# Mutational analysis of a minibinder against an NAD(P)H dehydrogenase (quinone)

The target was an NAD(P)H dehydrogenase (quinone) from Oceanospirillaceae, with the sequence: MAKALIIYAHPAHQRSQANQTLLDTIAGIADVTVHDLYEEYPNFHIDVEREQALLLEHDIIVFQHPVYWYSAPALLREWQDLVLVYGFAYGRSSQKLVGKVFWPVLTAGASQSSYSEEGINRHTLADFFIAYPQIAHLCGMRYEKPCEIFSSRQQTQAAIQDVANGYRDKLIELLAGMTHG

The starting design was a 73-residue minibinder: SQLEDHLYLLQRRIARYKKSGDPEERRLGRILERAYDEGSAESIGAVADAARSVKSEYYRSVLAFLALVLAAR

Computed backbone of the complex, before any changes:
Amino acid sequence: MAKALIIYAHPAHQRSQANQTLLDTIAGIADVTVHDLYEEYPNFHIDVEREQALLLEHDIIVFQHPVYWYSAPALLREWQDLVLVYGFAYGRSSQKLVGKVFWPVLTAGASQSSYSEEGINRHTLADFFIAYPQIAHLCGMRYEKPCEIFSSRQQTQAAIQDVANGYRDKLIELLAGMTHG
Amino acid sequence: SQLEDHLYLLQRRIARYKKSGDPEERRLGRILERAYDEGSAESIGAVADAARSVKSEYYRSVLAFLALVLAAR
């Protein structure tokens, strides 16, 4: 039975209607574990062995987070630096993540048009996150095209719920794909 | 505020711990809930005491921090 681990990183979860709706919508799926980094490690003292054990137990690894300064929130960056180390995530003797799926789910306050050559951000969101497919490649994971949610504070709840339903449907599809069934 | 964000996350942890299949987490959840509800030096001190008694470095570290969060309220 395939299992998904949602590495969720948001320092102010209660103020993110979009991310709350996304997580609420997938809460009923039995094979999904939501791992809230800011809830688990409010002091940034990451238990590396605990995190590595969680990764080993799951087939689909999702990074769900807001876009902060064209990147991930600080705790997720710290998590990557400490958890995805040589000899575990990559390297000669042990690559424990090989064959897992890596799927980013990104919420951005700015519009999709702002993330363009002509927009204020000058680049697409994918351009700013080019490191993610490279991380997946280095670790032997299959990179899944990100779910990108733009204008997250400007959408109606109904529009956010539609996006969240798509998120749920894709996650179920990924889980089914891992079971070959 | 940052303190409000930490208190929100603490409430979520309390709810999760109270439903945990791990008896130790259920115990810690009750200690945290009392400190959150009462806010007294005694109840917050119980969180700090729990931090010193647990064997897990994870629980020790996070409980010590949460005692500080509660005390800052």
């Amino acid at each position: 039975m395939a299992k998904a681990l949602i590495i969720y990183a948001h320092p102010a979860h209660q103020r993110s209607q979009a991310n709350q709706t996304l997580l609420d919508t997938i809460a009923g799926i039995a094979d999904v574990t939501v791992h809230d980094l800011y809830e688990e490690y409010p002091n940034f003292h990451i238990d590396v062995e605990r995190e590595q054990a969680l990764l080993l137990e799951h087939d689909i690894i999702v990074f769900q987070h807001p876009v902060y300064w064209y990147s991930a929130p600080a705790l997720l960056r710290e998590w990557q630096d400490l958890v995805l180390v040589y000899g575990f995530a990559y390297g000669r003797s042990s690559q424990k993540l090989v064959g897992k799926v890596f799927w980013p789910v990104l919420t951005a306050g700015a519009s999709q048009s702002s993330y363009s050559e002509e927009g204020i951000n000058r680049h697409t969101l994918a351009d700013f996150f080019i490191a993610y497919p490279q991380i997946a490649h280095l670790c032997g994971m299959r990179y899944e095209k990100p779910c990108e949610i733009f204008s997250s504070r400007q959408q109606t709840q109904a529009a956010i719920q539609d996006v969240a339903n798509g998120y749920r449907d894709k996650l179920i599809e990924l889980l089914a794909g891992m079971t070959h069934g | 505020s940052q303190l409000e964000d930490h208190l929100y996350l603490l409430q979520r942890r309390i709810a999760r711990y109270k439903k945990s299949g791990d008896p130790e987490e259920r115990r810690l959840g009750r200690i945290l809930e009392r400190a959150y509800d009462e806010g007294s030096a005694e109840s917050i001190g119980a969180v700090a005491d729990a931090a010193r008694s647990v064997k897990s470095e994870y629980y020790r570290s996070v409980l010590a921090f949460l005692a500080l969060v509660l005390a800052a309220r």

The site combined an acidic patch on the target (Asp36, Glu39 and Glu40), the stretch from Pro11 to Arg15, and a loop from Pro42 to Asp47. Helix 1 of the binder faced the first two regions, while helix 4 lay mainly against the loop. All structures were computed, and every statement about binding rests on a prediction rather than a measurement.

## L9A and R12S

The binder was first modified through L9A and R12S in helix 1, and its predicted affinity fell. Binder Arg12 had formed salt bridges with target Asp36 and Glu39, whereas serine offered only a hydrogen bond to Glu39. Binder Ala9 still touched target Glu39 but no longer reached Tyr38. The lost charge pairing was a plausible cause, although the two mutations were not separated.

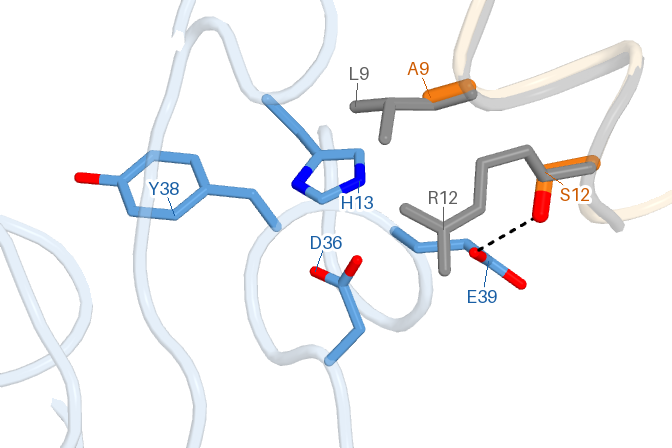
L9A and R12S near target His13, Asp36, Tyr38 and Glu39, with old side chains gray, new ones orange and target residues blue. Here and below, any dashes link polar atoms that lie close in one sampled model; the discussion ignores those that don't recur across predictions.

## S61N

In simulations of the complex, the S61N variant bound about as favorably as the starting design, which was retained. In helix 4, the Ser61 side chain had hydrogen-bonded to target Asn43 and His45. Asparagine kept only the bond from its own backbone to Asn43, suggesting that the side-chain bonds contributed little.

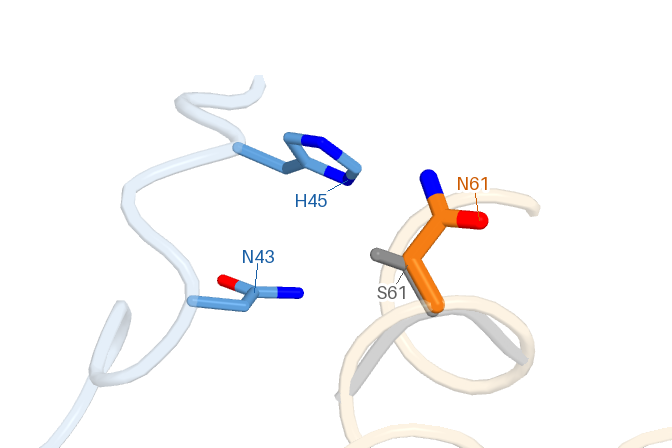
S61N beside target Asn43 and His45.

## R12Y

R12Y was evaluated next, and the result was predicted to be a far looser binder than the starting design. The variant could not be placed reliably on the target, so its contacts were unknown. A bulky, neutral ring presumably could not replace the arginine's pairing with target Asp36 and Glu39.

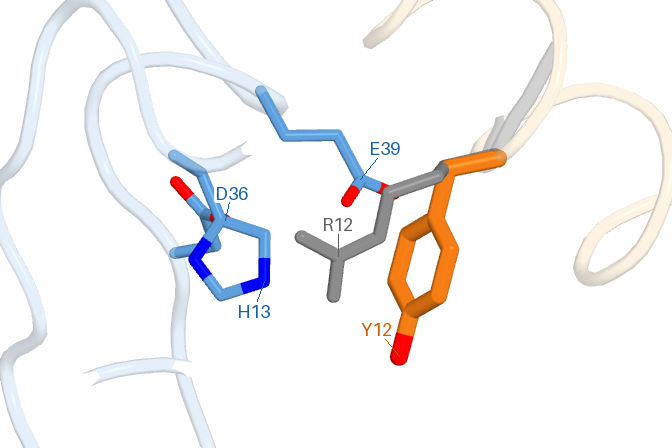
R12Y laid onto the earlier design's pose, with target His13, Asp36 and Glu39.

## L9N

The L9N variant showed better predicted binding and became the best design so far. Binder Asn9 stayed against target Glu39 but left Tyr38, and binder Arg13 gained a backbone hydrogen bond to Glu39. Meanwhile, binder Tyr8 lost contact with target His13, and binder Arg12 lost its salt bridge to Glu39. A small polar amide may suit this acidic neighborhood better than leucine, but the mixed contact changes did not clearly explain the gain.

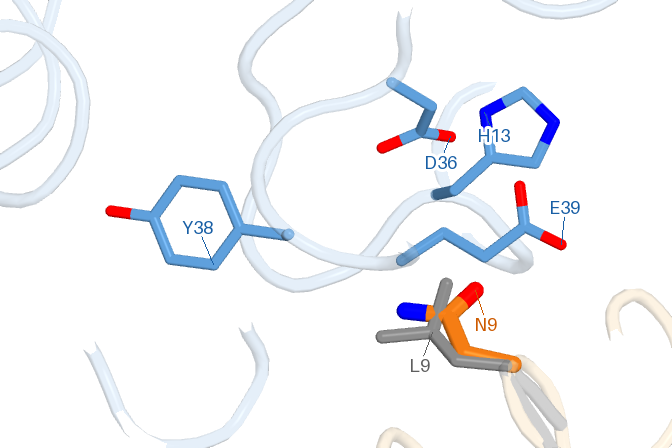
L9N among target His13, Asp36, Tyr38 and Glu39.

## R16E and Y58W

Against the L9N design, the combination of R16E and Y58W likely lost on binding, according to the prediction. In helix 1, Arg16 had formed salt bridges with target Glu39 and Glu40; glutamate instead put a like charge near Glu39. In helix 4, Trp58 gave up the tyrosine's hydrogen bonds to target Glu40 and rested against His45, Ile46 and Asp47. Either the repulsion or the displaced ring could have been responsible.

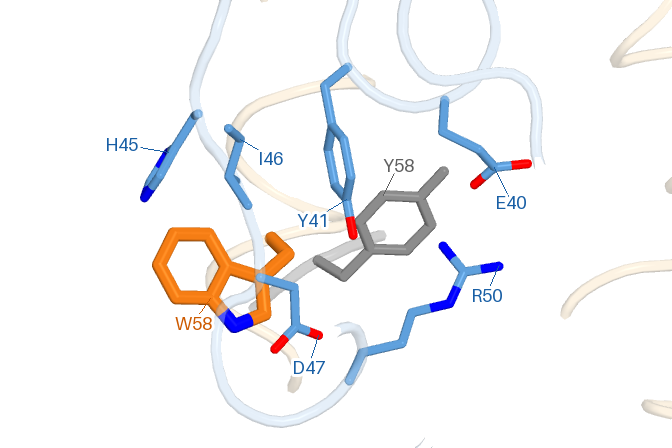
Y58W with target Glu40, Tyr41, His45, Ile46, Asp47 and Arg50.

## R16H

According to the model, R16H likely diminished binding greatly relative to the L9N design. The salt bridges to target Glu39 and Glu40 gave way to a hydrogen bond to Glu39, and a restored bridge from binder Arg12 to Glu39 did not compensate. Histidine, shorter and mostly neutral, probably lacked the necessary reach and charge. The contacts did not explain why it fared worse than the variant containing R16E.

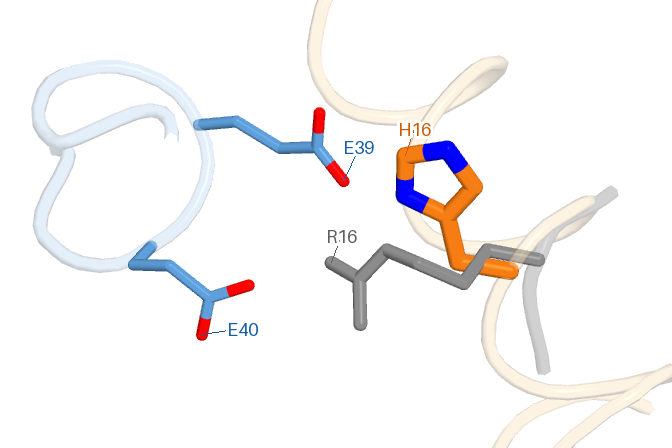
R16H beside target Glu39 and Glu40.

## Y58W and F65N

When the L9N design was modified through Y58W and F65N, its predicted affinity fell sharply, and no dependable binding mode emerged. Binder Phe65, in helix 4, had lain against target Pro42 and Asn43, and a small amide is a poor substitute for an aromatic ring on proline. This loss may have compounded a disturbance of the bonds between binder Tyr58 and target Glu40, but neither mutation was tested alone.

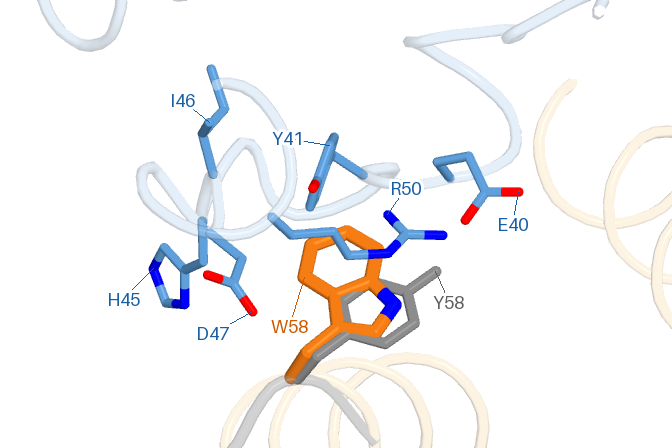
Y58W laid onto the earlier design's pose, with target Glu40, Tyr41, His45, Ile46, Asp47 and Arg50.

## R12Y and S61D

In simulations, the variant with R12Y and S61D bound far less favorably than the best design so far, and its position on the target was uncertain. Binder Arg12 had paired with target Asp36, and binder Ser61 had bonded to target Asn43 and His45. Since R12Y alone had been very damaging, it was probably sufficient here, leaving the effect of S61D unresolved.

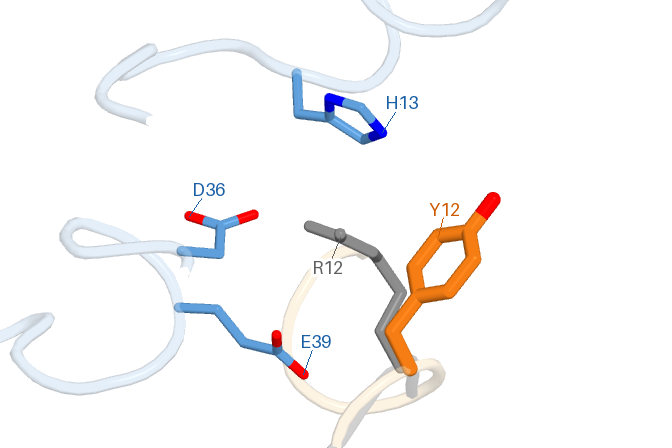
R12Y superimposed on the earlier design's pose, near target His13, Asp36 and Glu39.

## R13H and V62M

R13H and V62M were evaluated together, giving what was expected to be a much looser binder than the L9N design. No trustworthy arrangement of the complex was found. In helix 1, Arg13 had hydrogen-bonded to the backbone of target Glu39 and Glu40, while Val62 in helix 4 had sat against target Pro42. Histidine may have been too short, or methionine too large, for those roles.

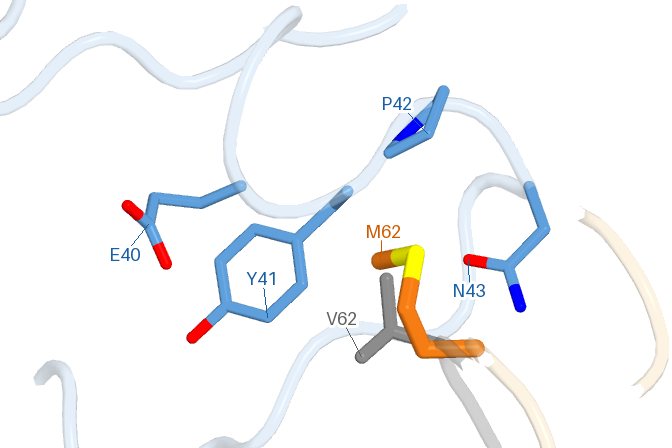
V62M with target Glu40, Tyr41, Pro42 and Asn43.

## Y8E and Y58S

The variant with Y8E and Y58S showed poorer predicted binding than the best design so far. In helix 1, Glu8 preserved the tyrosine's contact with target Gln14, although binder Asp5 lost its hydrogen bond to that residue. Binder Ser58 touched only target Asp47, forfeiting the bonds to Glu40 and the packing against Glu40, Tyr41 and Arg50. The larger contact change pointed to position 58 without excluding a role for Y8E.

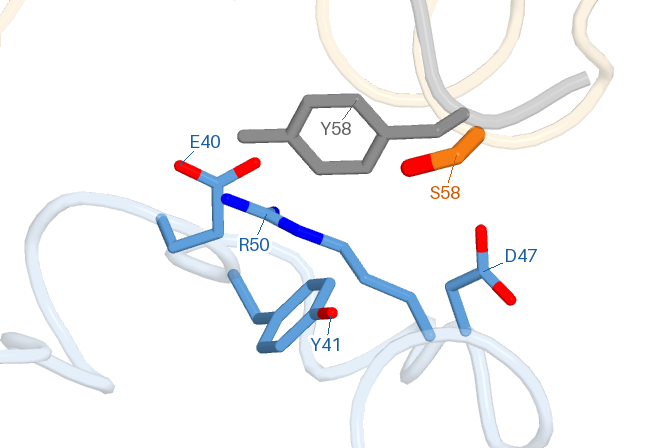
Y58S with target Glu40, Tyr41, Asp47 and Arg50.

## D5P

Against the L9N design, D5P likely tied on predicted binding and was not kept. Early in helix 1, Asp5 had touched target Ala12, hydrogen-bonded to Gln14 and formed a salt bridge with Arg15. Proline merely rested against Gln14. Either those polar contacts mattered little, or the regained bridge between binder Arg12 and target Glu39 offset their loss.

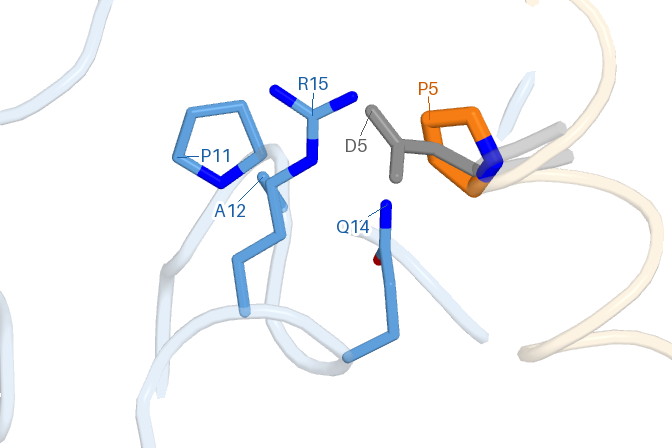
D5P near target Pro11, Ala12, Gln14 and Arg15.

## S61E

From what the model indicated, S61E likely had no appreciable effect on binding, so the L9N design stood. Binder Glu61 hydrogen-bonded to target His45 but no longer to Asn43. Binder Val62 lost contact with target Pro42, while binder Arg12 regained its bridge to target Glu39. As with S61N, the position appeared tolerant of another polar side chain.

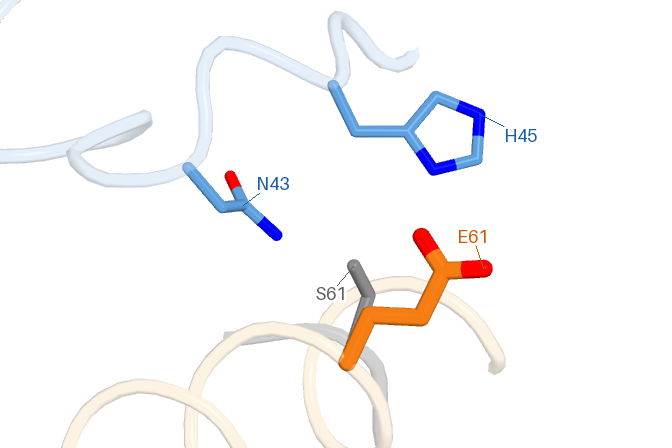
S61E beside target Asn43 and His45.

## Q2R and Y17D

The binder was next modified through Q2R and Y17D in helix 1, and its predicted affinity rose, so both were carried forward with L9N. Neither original residue had made a steady contact. Binder Arg2 now lay against target Pro11, whereas binder Asp17 still had no lasting partner.

Elsewhere, binder Asn9 exchanged its contact with target Glu39 for a hydrogen bond to the Pro11 backbone, and binder Arg12 again paired with Glu39. Binder Tyr58 gained contact with target His45 and lost its bond to the Glu40 backbone. Closer engagement of Pro11 may have helped, but an indirect effect of Y17D could not be excluded.

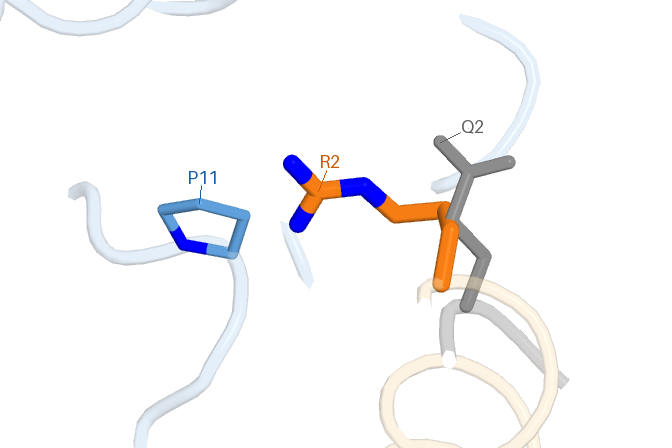
Q2R beside target Pro11.

## N9R and S61N

In simulations, the variant with N9R and S61N bound far less favorably than the new best design so far. Binder Arg9 replaced the bond to target Pro11 with one to the His10 backbone, paired with Asp36, and pressed against His13, Tyr38 and Glu39. However, binder Arg2, Asp5 and Arg12 lost interactions with target Pro11, Gln14 and His13, respectively, and binder Asn61 only grazed the target loop. Because S61N had been neutral in the starting design, N9R was the likelier cause, perhaps by crowding its neighbors despite its own new contacts.

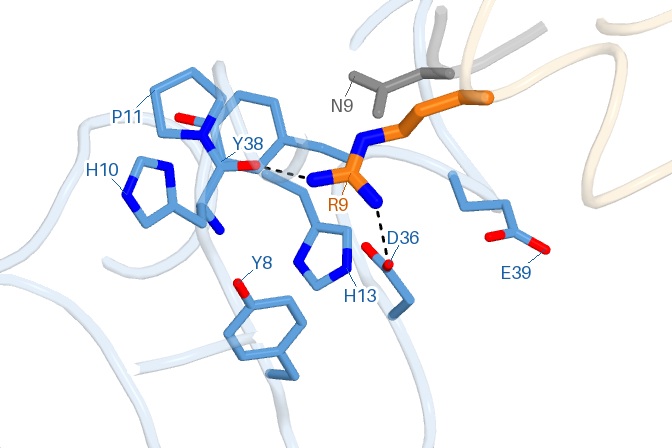
N9R among target Tyr8, His10, Pro11, His13, Asp36, Tyr38 and Glu39.

## R12L and F65H

Evaluated together, R12L and F65H gave a binder predicted to be far looser than the best design so far, with no reliable placement on the target. Leucine could not reproduce the salt bridges from binder Arg12 to target Asp36 and Glu39, and histidine offered a smaller, more polar ring to target Pro42 and Asn43. The result agreed with earlier replacements of Arg12, although F65H may also have contributed.

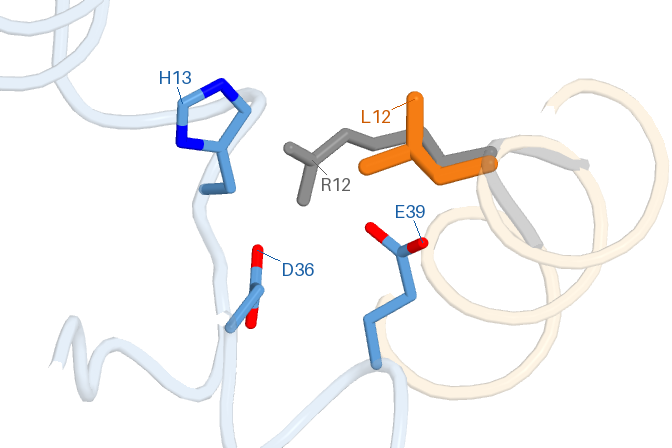
R12L laid onto the earlier design's pose, with target His13, Asp36 and Glu39.

## The final design and the target's preferences

The best design overall carried Q2R, L9N and Y17D. It was predicted to bind far better than the starting design, through a confidently modelled interface.

Its sequence was: SRLEDHLYNLQRRIARDKKSGDPEERRLGRILERAYDEGSAESIGAVADAARSVKSEYYRSVLAFLALVLAAR

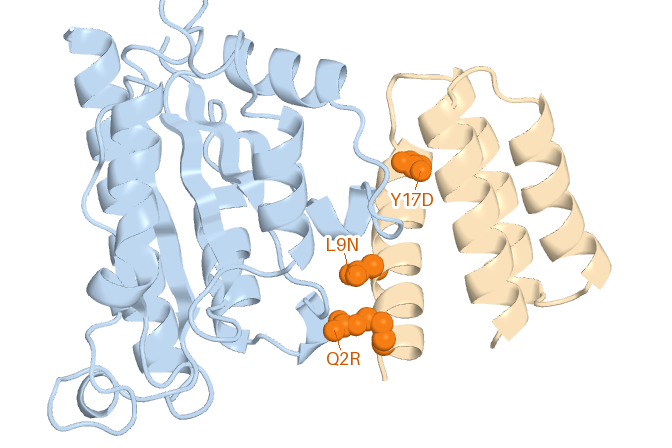
The final complex, with the target pale blue, the binder pale orange and the side chains that differ from the start as orange spheres.

The predictions favored long, positively charged side chains on helix 1 facing the target's acidic patch. Binder Arg12 paired with target Asp36 and Glu39, and binder Arg16 with Glu39 and Glu40; every variant replacing either fared worse. Binder position 9 did best with a compact polar asparagine, and a further arginine there appeared unfavorable. Binder Arg2, against target Pro11, was favored together with binder Asp17.

On evidence from paired mutations only, the predictions also favored keeping binder Arg13 on the target backbone, and binder Tyr58, Val62 and Phe65 as an aromatic and nonpolar surface along the target's Pro42 to Asp47 loop. Binder positions 5 and 61 tolerated the single substitutions tried, without benefit. Overall, the predictions argued against removing the central arginines, placing acidic residues beside target Glu39, or altering the packing face of helix 4.